The target is a Uma2 family endonuclease from Cyanophyceae.

Target sequence: MKTQGTGYATAITLTQKLLEKQLGDKVLVRSQLPIQLGDSQPKSAIAVVVPDVLRYAGSHPVASEIYLLIEIADNNTLANDCEILGKRYARSKIEEYWVLDINGRQLHVFREPADDGYQSQMILSEDATVAILAFSNCTFTVREMLQP

Starting antibody Fv, numbered sequentially along its heavy (H:) and light (L:) chains: VH: DVQLQESGPSLVKPSQTLSLTCSVTGDSITNAAWSWIRKFPGNRLEYMGFVLILGSAYYNPSLKSRISITRDTSKNQYYLDLNSVTTEDTATYYCANDLLEYWGQGTLVTVSA VL: DIVLTQSPATLSVTPGNSVSLSCRASQSVENYLHWYQQKSHESPRLLIKYASYRESGIPSRFSGSGSGTDFTLSINSVETEDFGMYFCQQDLGILFTFGGGTKLEIK

Structure prediction before any mutation:
């Protein structure tokens, strides 16, 4: 279970606004709402999914409808979000997963899901640029997801 | 409603490439992942592989050197290519979504001289 | 490489009687085990997902149970329309596997 302290909430808000600005109606950005993984409905900090809102009126997004999941991690949750949730999401065929480390001011980028976890992992400093794999022409700086 | 329909040859000679098309209606193929499955004589089912929403594919290891699954988003179709076929590739081939909820009608492909 | 073993291979039953079909996995698949029916000249039809959840539109005489490695599909009071092939399928791994099937036929 994630705490909902002000650092966590600020990172969600900054990240949601950034993604909506950059991607517009190409996606739907969902914050702190369930996704459907097997028979369970875990909540993610942010899910970038296939539009539009009414697509999800009868069901939560499944893995094949998710372009990107983002978790917001602090010093207490970083290892779990990278290792435990990372393996869970990779097994579920989530193609791209980010963990934003708000204390370390870094972005962990996971790609290429497999049964034993993601086969690609990068750690980006706050000065680095990143794009979602599905929307490679839309880039932004990791710092934009973090409070100043 | 999502609907899938297979098309392609019903007869292929040994050593040739088996090529099948799945036409999808009711949703864009970029909104889901899509699978190929085959059923052999004797009713054994084999999951062949799938293509993800970004076009990356994952294949059954038993087929990995021979199989290719691709798609054309402008036609809303995805494809199976199986190289170097033998009579053991004779089967009914199905396309389906990744959760195997929606299946095509199936197409029998016979491999014989 | 998760192998699913179904038994029996063939099950003969008089309509009105109840039957159970077995599926065993070579390693735990948790509850990521699904059941399909395939009648002659038809595509497979999803019956039960995640071991025990009946798909919409499936008659209540079908039920599933089990977890881990041992799973059962039960058909209470078999009807003539129920004859055909039954397959289990797992999706715990990225690449799915199917059991070898059980043929349900009239006795």
């Amino acid at each position: 279970m994630k705490t909902q302290g002000t650092g966590y909430a600020t990172a969600i808000t900054l990240t949601q606004k950034l993604l909506e600005k950059q991607l517009g109606d190409k996606v739907l950005v969902r914050s702190q709402l369930p996704i459907q993984l097997g028979d369970s409905q875990p909540k993610s900090a942010i899910a970038v999914v296939v539009p539009d809102v009414l697509r999800y009126a009868g069901s939560h997004p499944v893995a094949s409808e998710i372009y990107l999941l983002i978790e917001i991690a602090d010093n207490n949750t970083l290892a779990n979000d990278c290792e435990i949730l990372g393996k869970r999401y990779a097994r579920s065929k989530i193609e791209e997963y980010w963990v934003l480390d708000i204390n370390g001011r870094q972005l962990h980028v996971f790609r290429e899901p497999a049964d034993d976890g993601y086969q690609s992992q990068m750690i980006l400093s706050e000065d680095a640029t990143v794009a979602i794999l599905a929307f490679s022409n839309c880039t932004f700086t990791v710092r934009e997801m973090l409070q100043p | 409603d999502v609907q899938l329909q297979e098309s392609g040859p019903s007869l292929v000679k040994p050593s040739q490439t088996l090529s099948l098309t799945c036409s999808v209606t009711g949703d864009s193929i970029t909104n889901a992942a899509w699978s190929w499955i085959r059923k052999f004589p004797g009713n054994r089912l084999e999951y062949m592989g799938f293509v993800l929403i970004l076009g990356s594919a994952y294949y059954n290891p038993s087929l990995k050197s021979r199989i290719s699954i691709t798609r054309d988003t402008s036609k809303n179709q995805y494809y199976l290519d199986l190289n170097s076929v033998t009579t053991e590739d004779t089967a009914t081939y199905y396309c389906a979504n990744d959760l195997l909820e929606y299946w095509g009608q199936g197409t029998l492909v016979t491999v014989s001289a | 490489d998760i192998v699913l073993t179904q038994s029996p291979a063939t099950l003969s039953v008089t309509p009105g009687n109840s039957v159970s079909l077995s599926c065993r996995a070579s390693q735990s698949v948790e509850n990521y085990l699904h059941w399909y029916q395939q009648k002659s000249h038809e595509s497979p039809r999803l019956l039960i997902k995640y071991a025990s959840y009946r798909e919409s539109g499936i008659p209540s005489r079908f039920s599933g149970s089990g977890s881990g490695t041992d799973f059962t599909l039960s058909i209470n009071s078999v009807e003539t329309e129920d004859f055909g092939m039954y397959f289990c399928q797992q999706d715990l791994g990225i690449l799915f596997t199917f059991g070898g099937g059980t043929k349900l036929e009239i006795k």

All structures and binding effects here are computed, not measured.

## Step 1: H:D27S and L:Y50M

H:D27 forms a salt bridge with the target's R55, and L:Y50 rests against its G38 and D39 (target residues carry no prefix). Suppose we introduce H:D27S and L:Y50M. Is binding predicted to drop?

Yes, sharply, and the variant has no reliable modelled pose. Serine gives up the charge and methionine the flat ring, so either mutation could be responsible.

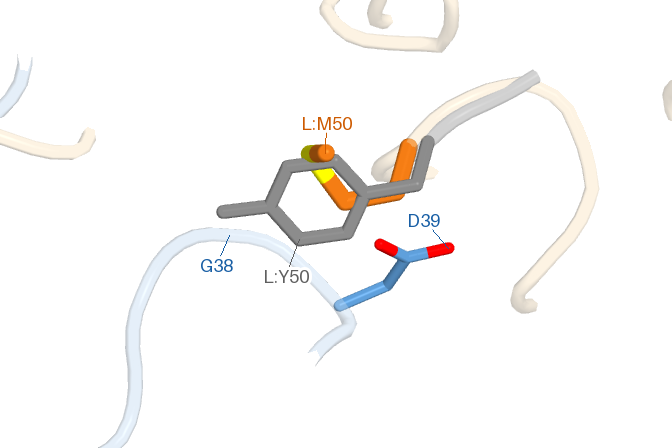
L:Y50M near G38 and D39, overlaid on the parent's pose, with the old side chain gray, the new one orange and target residues blue. Here and below, any dashes link polar atoms that lie close in one sampled model; the description keeps to bonds found in a majority of the models.

## Step 2: H:L52F

H:L52, in CDR-H2, lies against E95. Does the model favor or disfavor complex formation after H:L52F?

It strongly disfavors it, leaving the antibody's placement uncertain. A rigid phenyl ring may be too bulky here, and it offers the carboxylate no hydrogen bond.

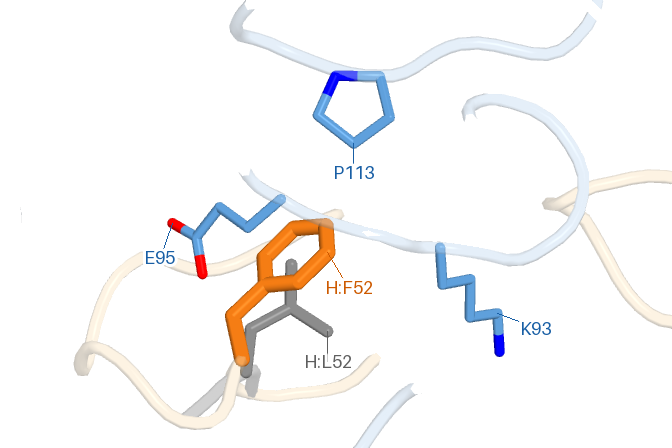
H:L52F with the target's K93, E95 and P113.

## Step 3: H:N31E and H:D98T

H:N31 touches V50, while H:D98 in CDR-H3 hydrogen-bonds to S64. Are H:N31E and H:D98T expected to weaken the interaction?

Yes, severely, and no trustworthy pose emerges. Glutamate brings a charge toward a hydrophobic valine, and threonine may not reach S64, but the two effects can't be separated.

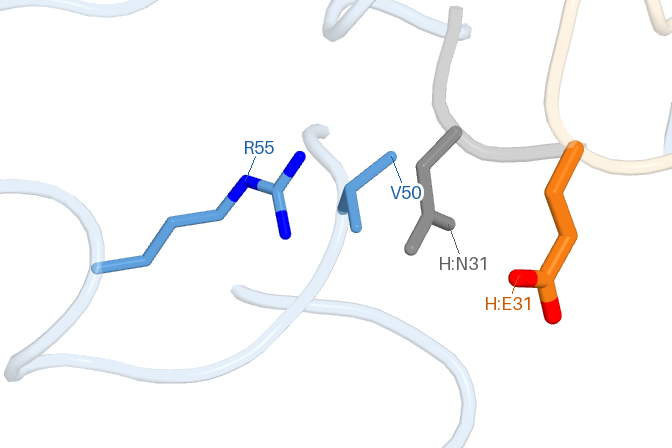
H:N31E with the target's V50 and R55.

## Step 4: L:N31W and L:Y50R

L:N31 hydrogen-bonds to D39, and L:Y50 covers G38 and D39. With L:N31W and L:Y50R in place, does predicted binding fall?

Yes, a long way, with no dependable pose to inspect. Arginine might seem a natural partner for D39, but this pair replaces a small hydrogen-bonding amide with a large ring and may crowd the loop.

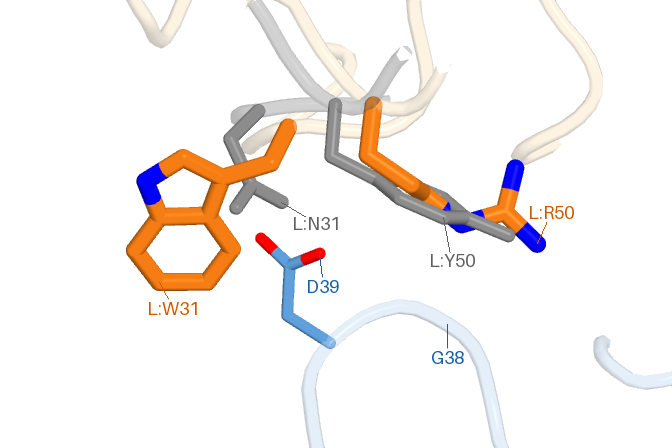
L:Y50R and L:N31W with the target's G38 and D39.

## Step 5: H:N31D

H:N31D changes the CDR-H1 amide beside V50 into an acid of almost the same shape. Is complex formation predicted to be favored or disfavored?

Heavily disfavored, and the model can't settle on a pose. Charge is the likely culprit: a carboxylate is costly to strip of water beside valine, and H:D27 already supplies an acid for nearby R55. The same cost could apply in step 3.

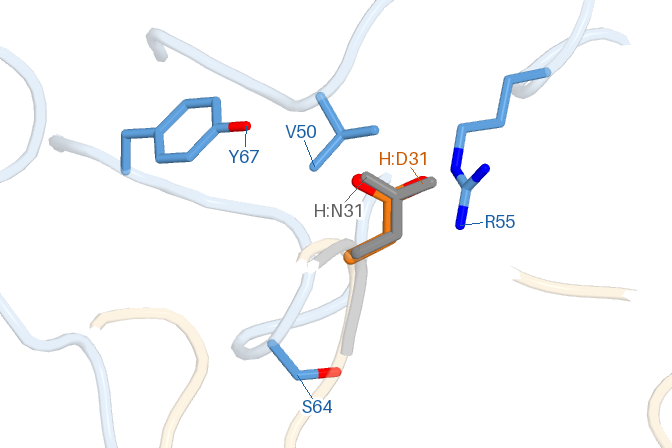
H:N31D overlaid on the parent's pose, with the target's V50, R55, S64 and Y67.

## Step 6: L:L92F and L:G93S

In CDR-L3, L:L92 leans on R91 and L:G93 only grazes D115. Do L:L92F and L:G93S weaken the modelled interaction?

No, it tightens, and this variant becomes the parent sequence. L:F92 keeps the R91 contact and adds a backbone hydrogen bond to it, while L:S93 hydrogen-bonds to D115. Elsewhere, L:Y53 settles against D39 and L:I94 loses its backbone bond to K93. Aromatic rings suit arginine and hydroxyls suit aspartate, so either mutation may contribute.

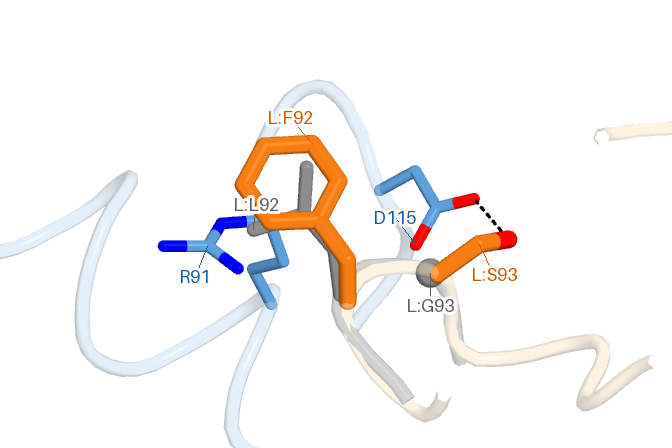
L:L92F and L:G93S with the target's R91 and D115.

## Step 7: H:N31V

In the new parent, H:N31 contacts V50 and R55, with a backbone hydrogen bond to the latter. Assume we make H:N31V. Is binding predicted to drop?

No, it stays about level, and the parent sequence is retained. Valine touches both residues without the hydrogen bond, and L:I94 picks up P113. Unlike an acid, a neutral hydrophobic group seems acceptable here.

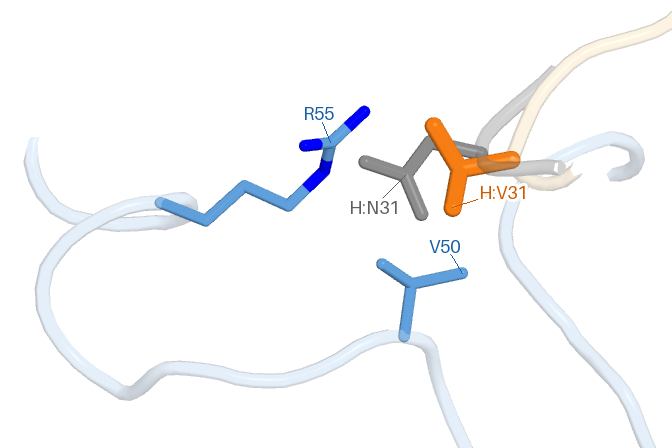
H:N31V with the target's V50 and R55.

## Step 8: L:Y50D and L:I94V

L:Y50 sits against G38 and D39. L:I94 contacts K93, A114 and D115, with a backbone bond to D115. Do the calculations favor or disfavor the complex with L:Y50D and L:I94V?

They disfavor it greatly and give no convincing pose. Aspartate could repel D39, and valine has less surface to bury. Neither is tested alone.

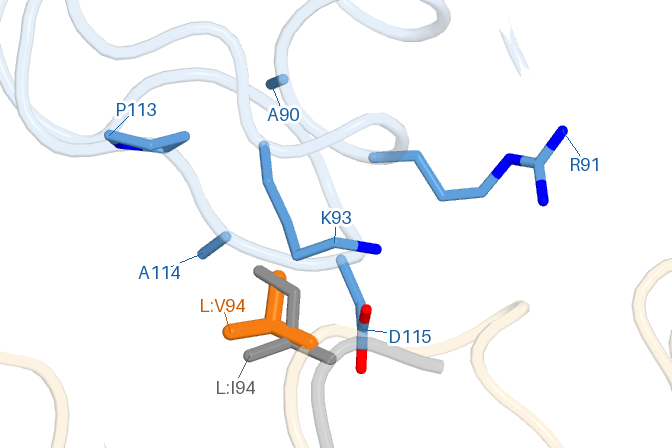
L:I94V with the target's A90, R91, K93, P113, A114 and D115.

## Step 9: H:A32L and H:I53Y

H:A32 just brushes S64, and H:I53 lies against S64 and Y67. Should we expect H:A32L and H:I53Y to weaken the interaction?

Yes, the predicted loss is large, and the pose is unresolved. Both side chains grow near S64, so crowding is a plausible explanation.

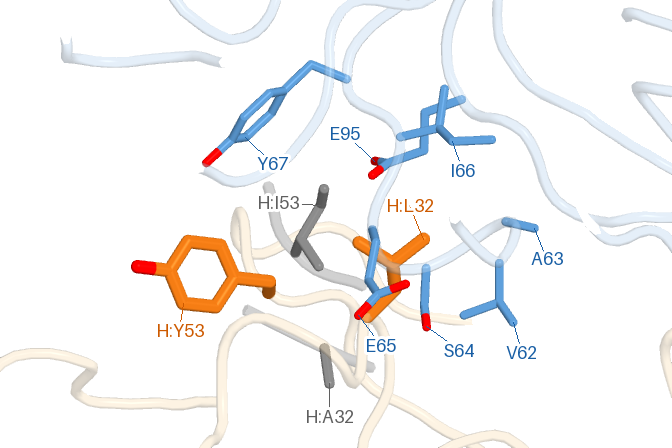
H:A32L and H:I53Y overlaid on the parent's pose, with target residues V62 through Y67 and E95.

## Step 10: H:F50Y and L:Y50V

H:F50 presses against K93, and L:Y50 against G38 and D39. If we introduce H:F50Y and L:Y50V, does computed binding decline?

Yes, steeply, again without a reliable pose. The added hydroxyl may not fit, or valine may cover too little of the loop. Every replacement of L:Y50 so far has fared badly, though always alongside another mutation.

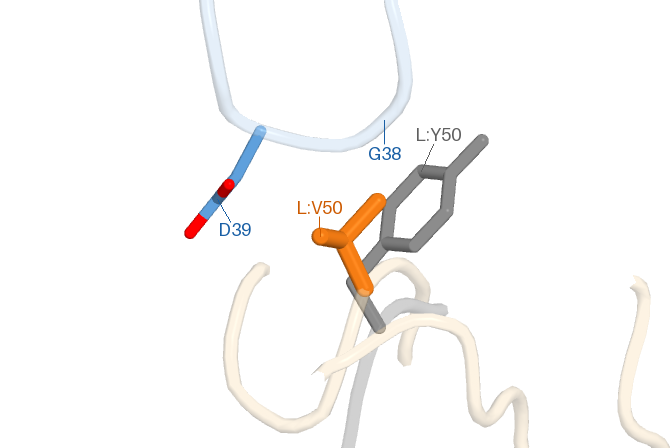
L:Y50V with the target's G38 and D39.

## Step 11: H:N31F and H:I53L

H:N31 meets V50 and R55, while H:I53 meets S64 and Y67. Are H:N31F and H:I53L predicted to favor or disfavor complex formation?

They favor it, and both join the parent sequence. H:F31 keeps both contacts and the backbone bond to R55. H:L53 now touches V50, E65, I66 and Y67. The ring probably suits valine and arginine, and leucine's different branching may fit this patch better, though the credit can't be divided.

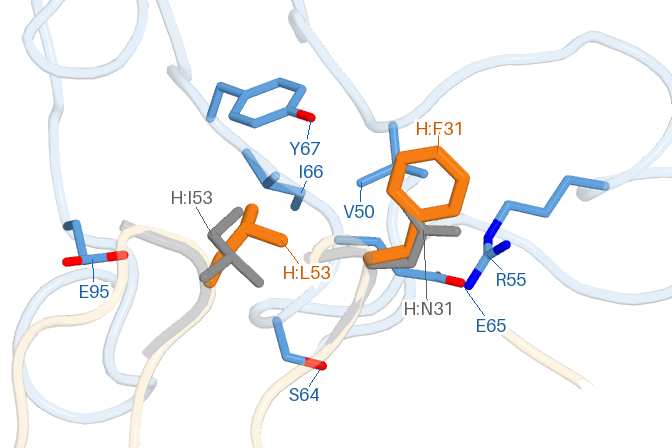
H:I53L and H:N31F with the target's V50, R55, S64 through Y67 and E95.

## Step 12: H:L53P and L:I94L

H:L53 nestles among V50, E65, I66 and Y67, and L:I94 contacts K93 and A114 while its backbone bonds to D115. Do H:L53P and L:I94L weaken the predicted interaction?

Yes, drastically, and no credible pose remains. Proline shortens the side chain and constrains the backbone, which could distort CDR-H2. The subtler light-chain change may also matter.

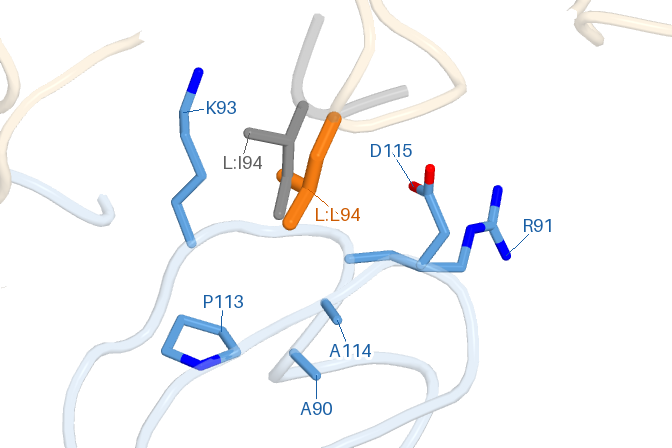
L:I94L with the target's A90, R91, K93, P113, A114 and D115.

## Step 13: H:F31G and L:Y53L

H:F31 covers V50 and R55, and L:Y53 in CDR-L2 rests on D39. Suppose we make H:F31G and L:Y53L. Is binding expected to drop?

Yes, it drops. Glycine only skims R55 and S64, and leucine hardly reaches D39. Lost contact surface at one or both sites is the likely cause.

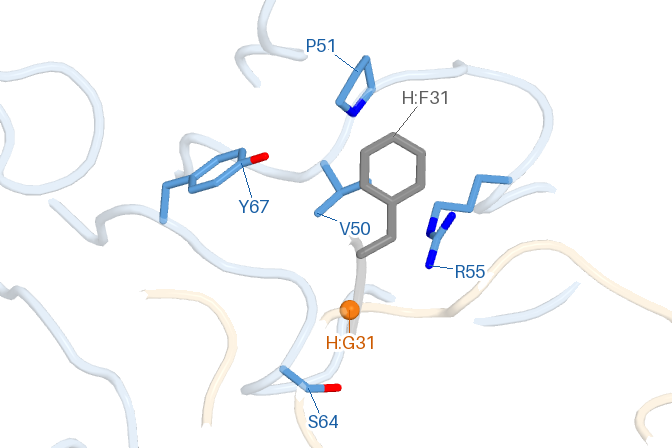
H:F31G with the target's V50, P51, R55, S64 and Y67.

## Step 14: H:L99E

H:L99, in CDR-H3, makes only glancing contact with V62. Is the modelled complex favored or disfavored by H:L99E?

Disfavored. Glutamate brushes V62 and S64 without forming a hydrogen bond, and H:F31 loses its packing against R55. In this pose, the new charge seems to gain nothing to offset that loss.

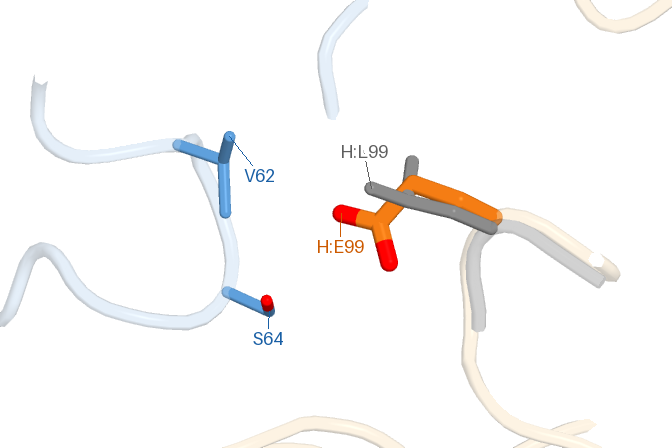
H:L99E with the target's V62 and S64.

## Step 15: H:L52S

H:L52 still lies against E95. Is H:L52S predicted to weaken the interaction?

No, it tightens greatly, and the mutation enters the parent sequence. Serine hydrogen-bonds to E95, and H:Y58 now both contacts and hydrogen-bonds to that glutamate. A small hydroxyl side chain apparently satisfies the acid while making room for the tyrosine, which also fits the poor showing of phenylalanine in step 2.

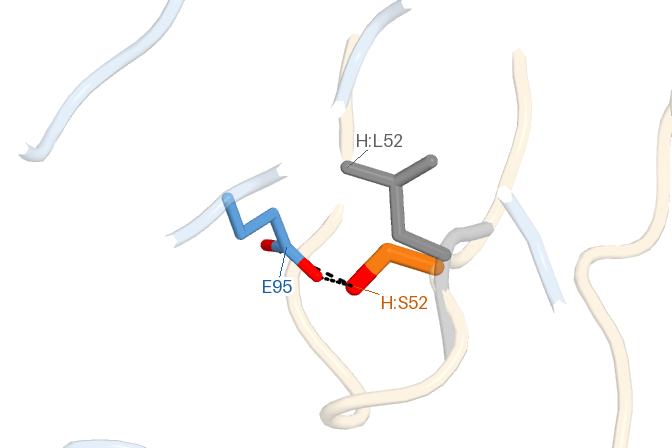
H:L52S with the target's E95.

## Step 16: H:T30A and H:L99E

H:T30 lightly touches Y67, as H:L99 does V62. With H:T30A and H:L99E added to the new parent, does predicted binding fall?

No, it stays roughly level, so the parent sequence stands. Alanine still grazes Y67. H:E99 now hydrogen-bonds to S64, while H:D98 trades its S64 bond for a salt bridge with K93. Finding a partner may make glutamate more tolerable than in step 14, but both the parent and position 30 differ.

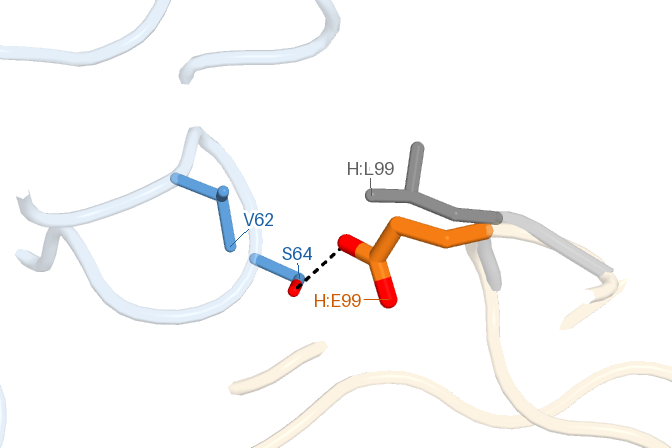
H:L99E with the target's V62 and S64.

## Step 17: H:L53Q

H:L53 contacts V50 and the stretch from S64 to Y67. Does H:L53Q favor or disfavor the predicted complex?

It strongly disfavors it. Glutamine hydrogen-bonds to the backbones of S64 and I66 and still touches S64 and Y67, but no longer packs against V50, E65 or I66. Although H:L54 gains Y67, H:F31 loses P51, H:Y58 its packing on E95, and L:Y53 its hydrogen bond to D39. The new bonds apparently can't replace leucine's hydrophobic fit.

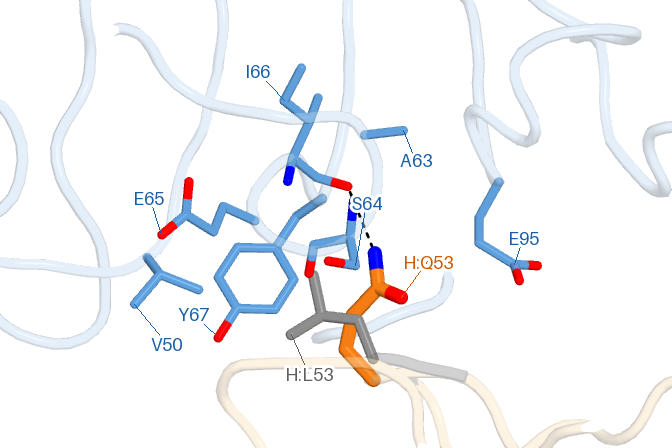
H:L53Q with the target's V50, A63 through Y67 and E95.

## What this target wants

The best design comes from step 15 and carries H:N31F, H:L52S, H:I53L, L:L92F and L:G93S. It is predicted to bind far better than the start, with a confidently modelled interface.

Final sequence: VH: DVQLQESGPSLVKPSQTLSLTCSVTGDSITFAAWSWIRKFPGNRLEYMGFVSLLGSAYYNPSLKSRISITRDTSKNQYYLDLNSVTTEDTATYYCANDLLEYWGQGTLVTVSA VL: DIVLTQSPATLSVTPGNSVSLSCRASQSVENYLHWYQQKSHESPRLLIKYASYRESGIPSRFSGSGSGTDFTLSINSVETEDFGMYFCQQDFSILFTFGGGTKLEIK

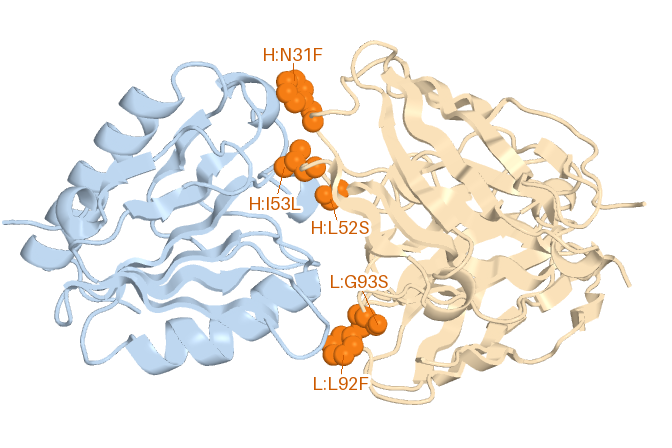
The final complex, with the target pale blue, the binder pale orange and side chains that differ from the start as orange spheres.

The predictions favor a small hydrogen-bonding residue at H:52, where serine joins H:Y58 in binding E95. Next door, they favor leucine at H:53 against V50 and S64 through Y67. H:31 does well with a neutral side chain that covers V50 and R55, phenylalanine in the best design. In CDR-L3, the preferred pair is an aromatic L:F92 against R91 and a hydroxyl at L:S93 for D115.

The model also supports keeping H:D27 for R55, H:D98 for S64, H:F50 and L:I94 against K93, and L:N31, L:Y50 and L:Y53 around G38 and D39, although these were only changed in pairs. H:L54, L:Y32 and L:F96 add untested contacts.

The clearest predicted things to avoid are an acid at H:31, a bulky ring at H:52 and polar glutamine at H:53, even when it brings extra hydrogen bonds.